Fitting a nanobody to an acidic face of the chaperone Tir

A surface crowded with carboxylates poses a chemical problem: these groups are comfortable in water, and a binder that covers them must offer polar partners in return. This site on the bacterial molecular chaperone Tir mixes such groups with nonpolar side chains, mostly along beta strands and a neighbouring loop.

Target sequence: MVDKFNLIKGFLNDMEISITKEDKAEELVIVEDEENGIKNLVIDCEAPIVVLEQVIMKVPQNKNTLYKRLLQLNRELVHGAFVVDEAETYIIFRDTLQLENLDRNELEGSIHALTLALSEYGSELLEYV

Starting nanobody: EVQLLESGGGEVQPGGSLRLSCAASGFTFSAHLMSWYRQAPGKQREWVSTIGLGGLTSYAESVKGRFTISRDNAKNTLYLQMSSLRAEDTAVYYCAKVKYLSRPKSESNVSYWGQGTLVTVKP

The predicted pose of the binder on its target:
Amino acid sequence: MVDKFNLIKGFLNDMEISITKEDKAEELVIVEDEENGIKNLVIDCEAPIVVLEQVIMKVPQNKNTLYKRLLQLNRELVHGAFVVDEAETYIIFRDTLQLENLDRNELEGSIHALTLALSEYGSELLEYV
Amino acid sequence: EVQLLESGGGEVQPGGSLRLSCAASGFTFSAHLMSWYRQAPGKQREWVSTIGLGGLTSYAESVKGRFTISRDNAKNTLYLQMSSLRAEDTAVYYCAKVKYLSRPKSESNVSYWGQGTLVTVKP
């Protein structure tokens, strides 16, 4: 049986993404690549999936305008989506991948979708703060 | 082995305050999100509050402004400061290790539950 968690850690190292915290028993890492906007990105192996999740911003007072815009932006994302938590406190980038067939391209594609979204839309989202 | 042990429950008058604690062990506490849930007699267990990475906090609407969640990563301890308590806050309060900030209300988000501590607000 291939240890998918160790494989993921290897991919992260090859991508030069820093692992800042690890829980080996729970197969979870917290990662950072501050130059590309990756801050406290959670990567969690929860068979049969891998979950990626990062807080992007607080929900602002004019939230309904933002929610509509985020739904529109989600059509442009290569992977994952901007979501709001059930308490409407934070906007979160969230993606899920299949663990069984996971390769570097899938993990890198998900992380790249986040970095690209922050690069392309980050300034616009900040105007709602 | 993950262990979560709540304490600090008891009886209090309406308008009173209590501080709940949850001692955690068996995992990297600082890498995980932690929540409080509660279950009133005859009701489903409901989410109360979550504290995430970097100190990010969120609260159920029913407790905003009255409850404060906090953590001490050096002591592996989660706290819930409860004030302005009401009769409807009477419940068993559970410490929970949770997976994601995006789904604080879903019990499927909980990886481990504590044993619970009873809070009773007298009528």
């Amino acid at each position: 049986m291939v240890d998918k968690f160790n494989l993921i850690k290897g991919f992260l190292n090859d991508m030069e993404i820093s692992i800042t915290k690890e829980d080996k028993a729970e197969e979870l890492v917290i990662v950072e690549d501050e130059e590309n906007g990756i801050k406290n990105l959670v990567i969690d192996c929860e068979a049969p999936i891998v979950v990626l999740e990062q807080v992007i911003m607080k929900v602002p007072q004019n939230k309904n305008t933002l929610y509509k815009r985020l739904l529109q932006l989600n059509r442009e994302l290569v992977h994952g989506a901007f979501v709001v938590d059930e308490a409407e406190t934070y906007i979160i980038f969230r993606d899920t991948l299949q663990l069984e067939n996971l390769d570097r391209n899938e993990l890198e594609g998900s992380i790249h979708a986040l970095t690209l979204a922050l690069s392309e839309y980050g300034s616009e989202l900040l105007e709602y703060v | 082995e993950v262990q979560l042990l709540e304490s600090g429950g008891g009886e209090v008058q309406p308008g009173g305050s209590l501080r709940l604690s949850c001692a955690a062990s068996g995992f990297t506490f600082s890498a995980h999100l932690m929540s409080w849930y509660r279950q009133a007699p005859g009701k489903q267990r409901e989410w109360v509050s979550t504290i995430g990475l970097g100190g990010l906090t969120s609260y159920a609407e029913s407790v905003k402004g009255r409850f404060t969640i906090s953590r001490d990563n050096a002591k592996n301890t989660l706290y819930l400061q409860m004030s302005s308590l009401r009769a409807e806050d009477t419940a068993v309060y559970y410490c929970a290790k949770v997976k994601y900030l995006s789904r604080p209300k879903s019990e499927s988000n909980v990886s481990y539950w504590g044993q619970g501590t009873l809070v009773t607000v007298k009528p």

Numbering is sequential along each chain and follows no antibody scheme. At the start, the binder's CDR1 lies against target Lys21, Glu22, Asp23 and Glu26, its CDR2 covers target Ile30, Val55 and Tyr90, and its CDR3 reaches from target Asp44 and Glu46 to the loop around Glu86. All structures and outcomes here are computed by a structure prediction model, so real binding may differ. Each variant is made from the best design so far, called the incumbent, and compared with it.

What happens with threonine in place of Pro104, in the binder's CDR3?

Prediction: The predicted affinity is much higher, and this variant becomes the incumbent. Proline rests against target Asp85 and Glu86, which threonine only grazes. Binder Ser106 gains a backbone hydrogen bond to Glu86, while binder Leu101 loses one to target Glu53. Since threonine itself adds little contact, the benefit may come from freeing the loop of proline's rigid ring.

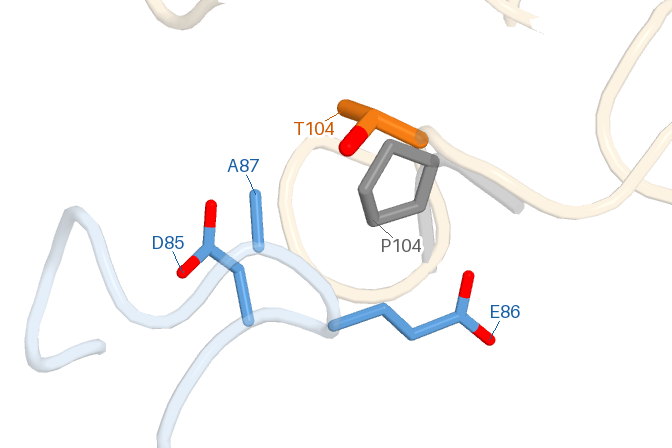
Threonine in place of Pro104 near target Asp85, Glu86 and Ala87, with the old side chain gray, the new one orange and target residues blue. Dashes in these pictures mark polar contacts in a single prediction; the discussion ignores those that don't recur across predictions.

How does histidine fare in place of Leu101, also in CDR3?

Prediction: It gives much lower predicted affinity. Leucine lies against target Tyr90 and Ile92, whereas the histidine variant cannot be placed reliably on the target. A polar ring probably suits this largely nonpolar patch poorly.

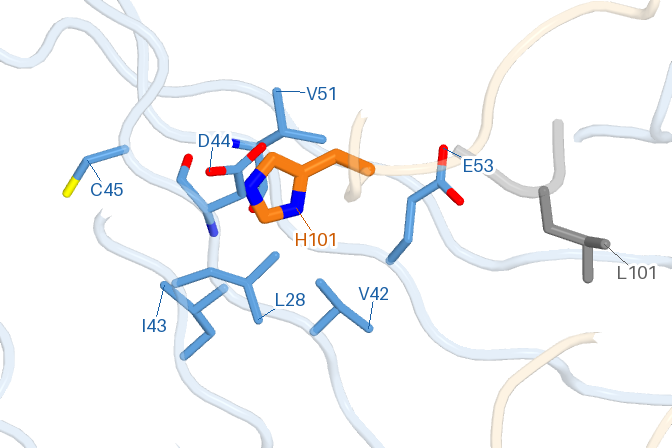
Histidine in place of Leu101, overlaid on the incumbent's pose near target Val42, Asp44, Val51 and Glu53.

What does tyrosine do in place of Thr28, in CDR1?

Prediction: Predicted affinity is far lower. Threonine hydrogen bonds to the backbone of target Glu22, makes a backbone hydrogen bond with target Asp23 and sits against both. With tyrosine, no dependable binding arrangement emerges, perhaps because the long aromatic side chain cannot reproduce that close fit.

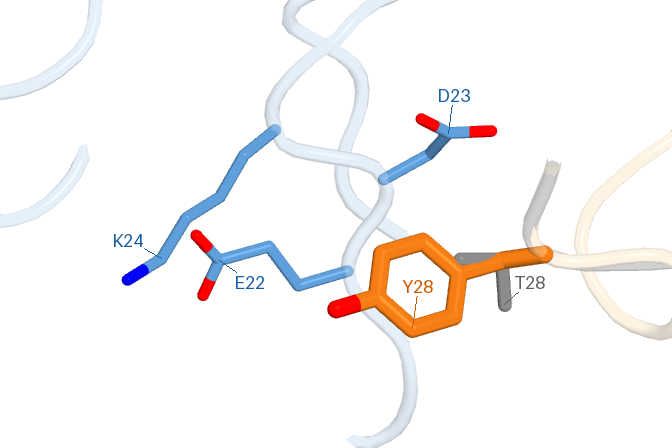
Tyrosine in place of Thr28, overlaid on the incumbent's pose beside target Glu22, Asp23 and Lys24.

What about lysine in place of His32, in CDR1?

Prediction: The variant has much lower predicted affinity. Histidine nestles against target Asp23 and Glu26, and with lysine the binder's placement becomes uncertain. A positive charge looks attractive beside two acids, but the shape of the histidine ring may matter more.

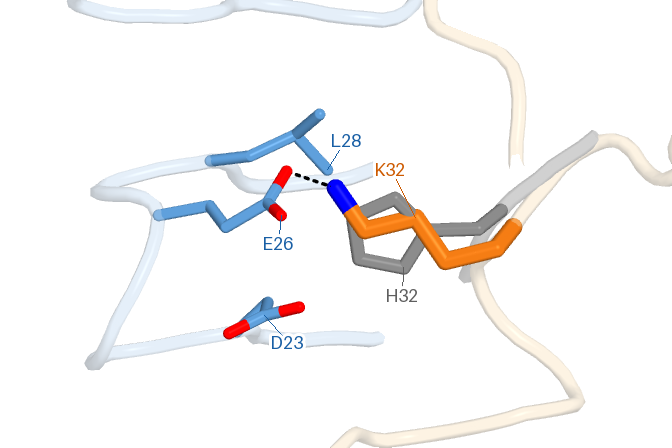
Lysine in place of His32, with target Asp23, Glu26 and Leu28.

What follows from glutamine in place of Ser102, in CDR3?

Prediction: Predicted affinity is lower. Glutamine keeps serine's hydrogen bond to target Glu53 and its backbone pairing with target Glu86, and adds contact with target Asp85 and Arg94. The extra contact brings no benefit, possibly because the longer side chain is awkward to accommodate.

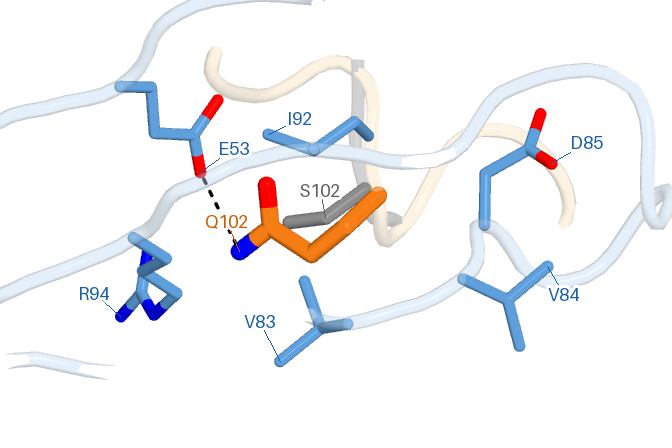
Glutamine in place of Ser102, among target Glu53, Asp85, Ile92 and Arg94.

How does CDR1 respond to tyrosine in place of His32?

Prediction: Much lower predicted affinity results. Tyrosine retains histidine's contacts with target Asp23 and Glu26, hydrogen bonds to Asp23 and reaches target Leu28. However, binder Thr28 loses its backbone hydrogen bond to Asp23, suggesting that the larger ring disturbs the seating of the loop.

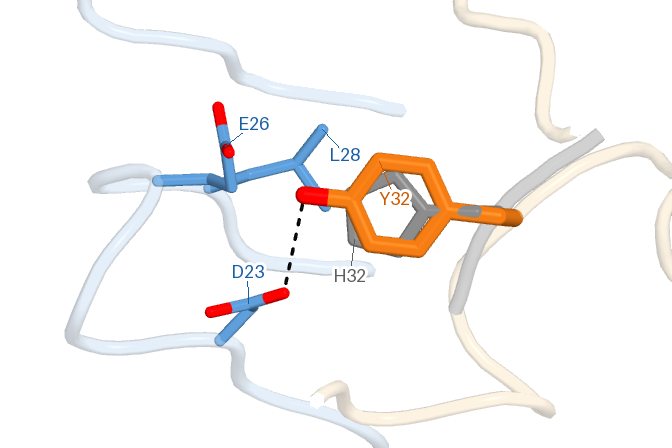
Tyrosine in place of His32, with target Asp23, Glu26 and Leu28.

What if tyrosine in place of Ser30, in CDR1, comes with alanine in place of Ser106, in CDR3?

Prediction: Together they make predicted affinity far lower. In the incumbent, Ser30 touches target Lys21 and Ser106 makes a backbone hydrogen bond to target Glu86. The variant has no trustworthy placement to compare, and neither change can be blamed separately.

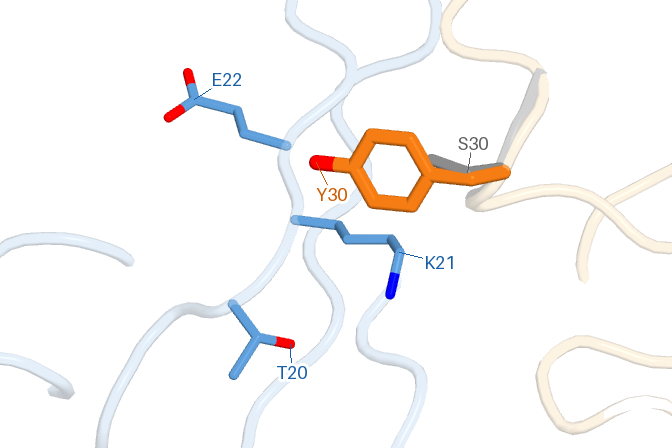
Tyrosine in place of Ser30, overlaid on the incumbent's pose near target Thr20, Lys21 and Glu22.

What is the effect of histidine in place of Lys105, in CDR3?

Prediction: Predicted affinity is much lower. Lysine lies along target Glu86 and Ala87, with a backbone hydrogen bond to Glu86. Histidine leaves the complex poorly defined, and its ring may be a poor substitute for lysine's flexible carbon chain.

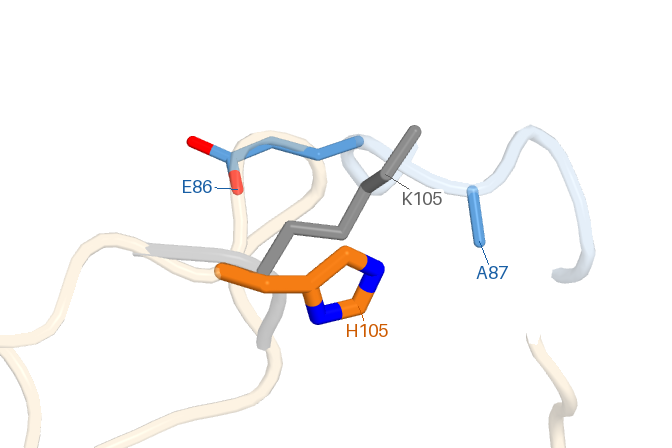
Histidine in place of Lys105, overlaid on the incumbent's pose beside target Glu86 and Ala87.

What happens in CDR3 with arginine in place of Lys99 and glycine in place of Arg103?

Prediction: Predicted affinity is higher, and both changes join Thr104 in the incumbent. Arg99 keeps lysine's salt bridge to target Glu46. The old Arg103 only brushes target Glu86, and glycine makes no lasting contact. Binder Leu101 and Ser102 gain backbone hydrogen bonds to target Glu53, and Ser102 now meets target Ile92. In exchange, binder Leu101 leaves target Tyr90, binder Lys105 leaves target Ala87, and binder Ser106 loses its backbone bond to Glu86. The loop seems to settle toward Glu53, but either change could be responsible.

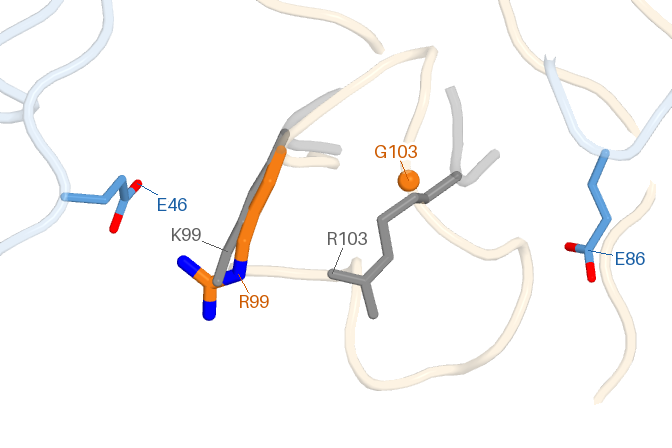
Arginine in place of Lys99 and glycine in place of Arg103, with target Glu46 and Glu86.

How do isoleucine in place of Tyr100 and lysine in place of Leu101 fare together in CDR3?

Prediction: The pair has far lower predicted affinity. Tyrosine hydrogen bonds to target Asp44 and covers target Val51 and Glu53, while leucine touches target Ile92 and makes a backbone bond to Glu53. The variant finds no reliable position. Losing the aromatic ring, putting a charge by a nonpolar patch, or both could explain this.

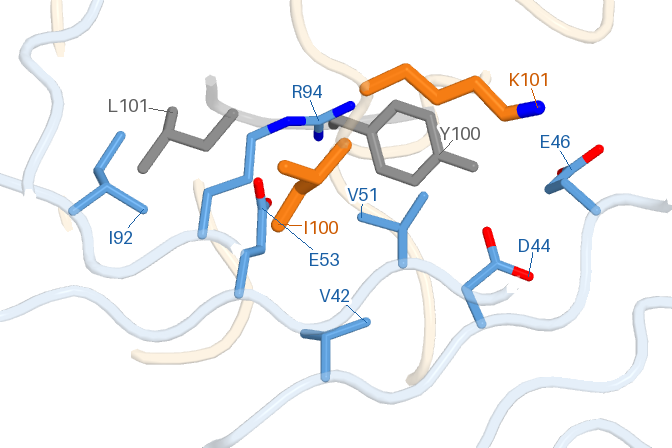
Isoleucine in place of Tyr100 and lysine in place of Leu101, overlaid on the incumbent's pose near target Asp44, Val51, Glu53 and Ile92.

What does asparagine do in place of Arg99, in CDR3?

Prediction: It leaves predicted affinity lower. The salt bridge with target Glu46 gives way to a glancing contact, although binder Leu101 regains target Tyr90. Asparagine is short and neutral, so it probably lacks the reach and charge that suit this carboxylate.

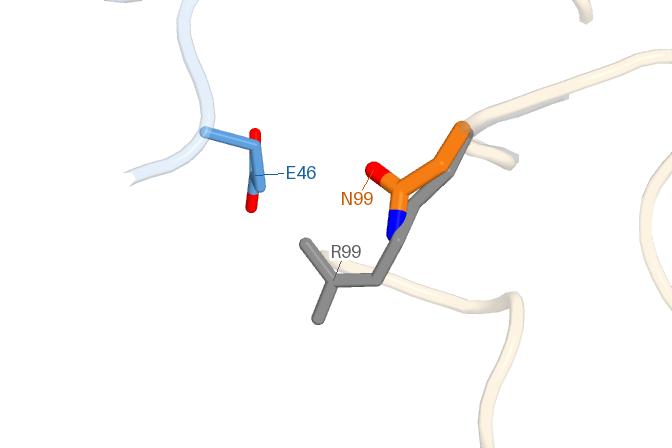
Asparagine in place of Arg99, with target Glu46.

What if tyrosine in place of His32, in CDR1, accompanies histidine in place of Tyr100, in CDR3?

Prediction: Predicted affinity is much lower. Tyr32 preserves the hydrogen bond to target Asp23 and the contact with target Glu26. His100, however, gives up target Asp44 and Val51 and scarcely reaches Glu53. Among other shifts, binder Thr57 loses its backbone bond to target Tyr90. Tyr32 is unfavourable alone in an earlier variant, so the share due to His100 is unclear.

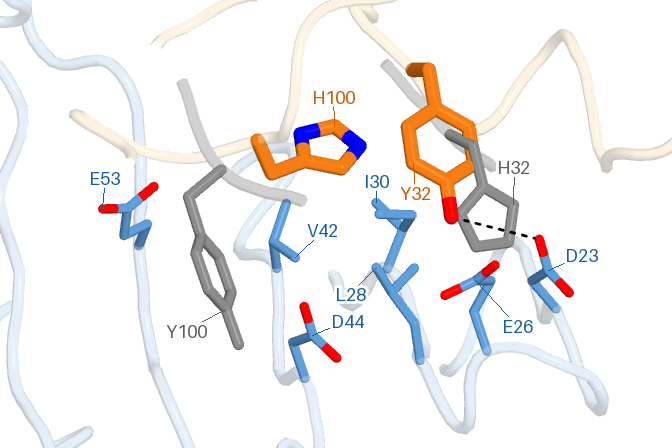
Tyrosine in place of His32 and histidine in place of Tyr100, with target Asp23, Glu26, Asp44 and Glu53.

What comes of isoleucine in place of Tyr100 and glycine in place of Ser102, both in CDR3?

Prediction: The result is far lower predicted affinity. Isoleucine touches target Glu53 and Val55 but lacks tyrosine's hydrogen bond to target Asp44. Glycine keeps none of serine's contacts, including its hydrogen bonds to target Glu53 and Arg94. The binder shifts, with CDR2 picking up target Lys58. Lost polar anchors may explain the shift, though the two changes cannot be separated.

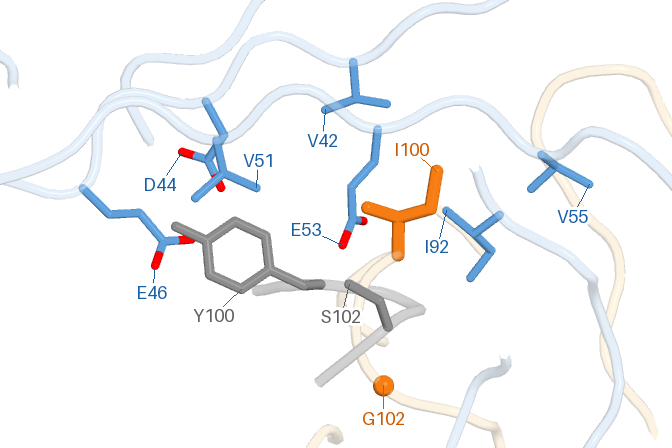
Isoleucine in place of Tyr100 and glycine in place of Ser102, with target Asp44, Glu53, Val55 and Ile92.

How does leucine fare in place of Lys105, in CDR3?

Prediction: Higher predicted affinity makes this variant the incumbent. Leucine keeps lysine's backbone hydrogen bond and contact with target Glu86, and restores contact with target Ala87. Lysine forms no salt bridge here, so a snug hydrocarbon surface seems more useful than its charge.

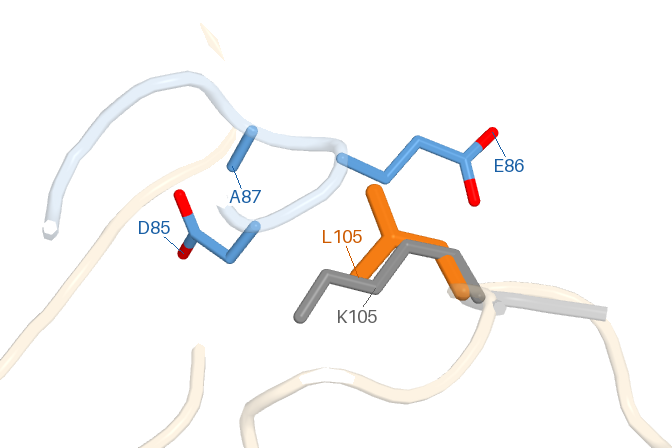
Leucine in place of Lys105, with target Asp85, Glu86 and Ala87.

What about arginine in place of Leu105, at the same CDR3 position?

Prediction: Predicted affinity is lower. Arginine keeps the backbone bond to target Glu86 and forms a salt bridge with target Asp85, and binder Tyr100 and Leu101 also gain contacts. Yet it leaves target Ala87, and binder Thr104 loses a hydrogen bond to Glu86. The new charge pair apparently does not repay those losses.

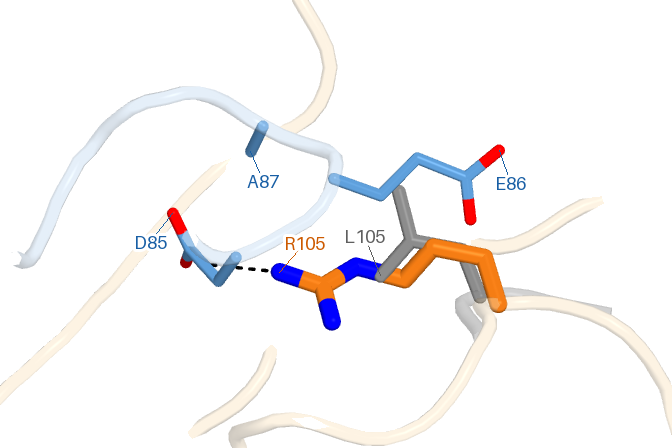
Arginine in place of Leu105, with target Asp85, Glu86 and Ala87.

What is the effect of methionine in place of Ser102, in CDR3?

Prediction: This change makes predicted affinity much lower. Methionine leans on target Val83 and Arg94 but forfeits serine's hydrogen bonds to target Glu53 and Arg94. Taken with the glutamine variant, this suggests that the position needs both small size and polarity.

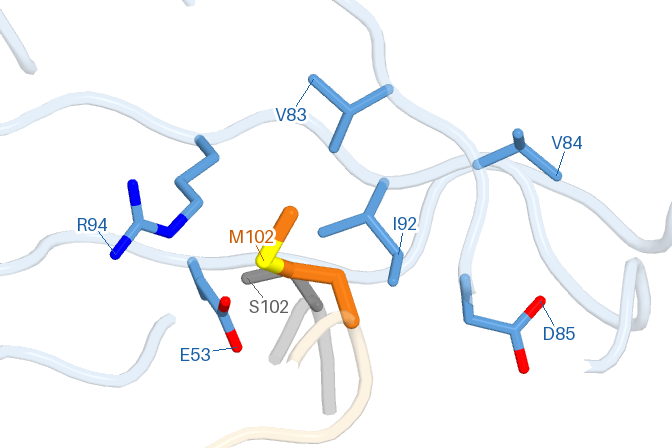
Methionine in place of Ser102, among target Glu53, Val83, Ile92 and Arg94.

How does CDR2 respond to threonine in place of Gly54?

Prediction: Predicted affinity comes out lower. Threonine settles against target Asn40, which glycine hardly reaches, but neighbouring binder Leu53 loses its own contact with Asn40. The added side chain may displace a more useful contact or restrict the backbone.

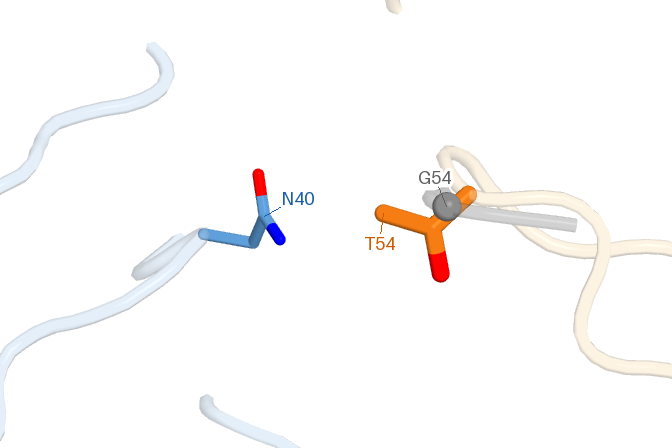
Threonine in place of Gly54, with target Asn40.

What does phenylalanine do in place of Leu101, in CDR3?

Prediction: Predicted affinity is about unchanged, and the incumbent keeps leucine. Phenylalanine preserves the backbone bond to target Glu53 while trading target Ile92 for Val55 and Tyr90. Binder Ser58 and Tyr100 gain hydrogen bonds as binder Ser102 and Thr104 lose some, so the effects plausibly cancel.

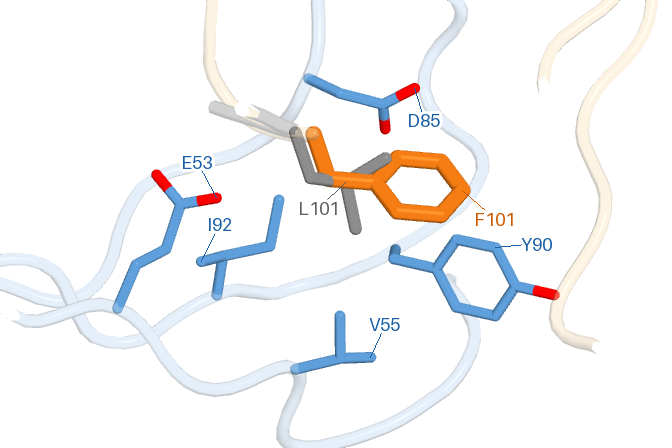
Phenylalanine in place of Leu101, with target Glu53, Val55, Tyr90 and Ile92.

The best design overall carries arginine in place of Lys99, glycine in place of Arg103, threonine in place of Pro104 and leucine in place of Lys105. Its predicted affinity is much higher than the starting nanobody's, and its interface is modelled with confidence.

Final nanobody: EVQLLESGGGEVQPGGSLRLSCAASGFTFSAHLMSWYRQAPGKQREWVSTIGLGGLTSYAESVKGRFTISRDNAKNTLYLQMSSLRAEDTAVYYCAKVRYLSGTLSESNVSYWGQGTLVTVKP

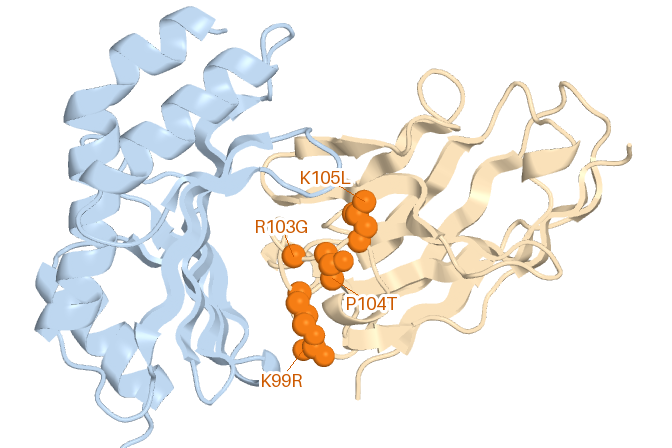
The whole final complex, with the target pale blue, the binder pale orange and side chains that differ from the start as orange spheres.

The predictions favor a CDR3 that meets each part of this site with matching chemistry. That means a long, positive side chain at binder position 99 for target Glu46, a hydrophobic leucine or phenylalanine at 101, and a small, polar serine at 102 for target Glu53 and Arg94. Binder Tyr100 appears worth keeping over target Asp44 and Val51, though it is only ever replaced alongside another change. Facing the target's Glu86 loop, threonine is preferred to proline at 104, and leucine to a positive residue at 105.

Elsewhere, the predictions favor keeping binder Thr28 and His32 against target Asp23, and glycine at 54. Binder Leu53 and Leu56 supply nonpolar contact and binder Lys97 pairs with target Glu26, but these are untested. The things to avoid are extra bulk at binder positions 28, 32, 54 and 102, histidine at 101 or 105, and positive charge added merely because an acid is nearby.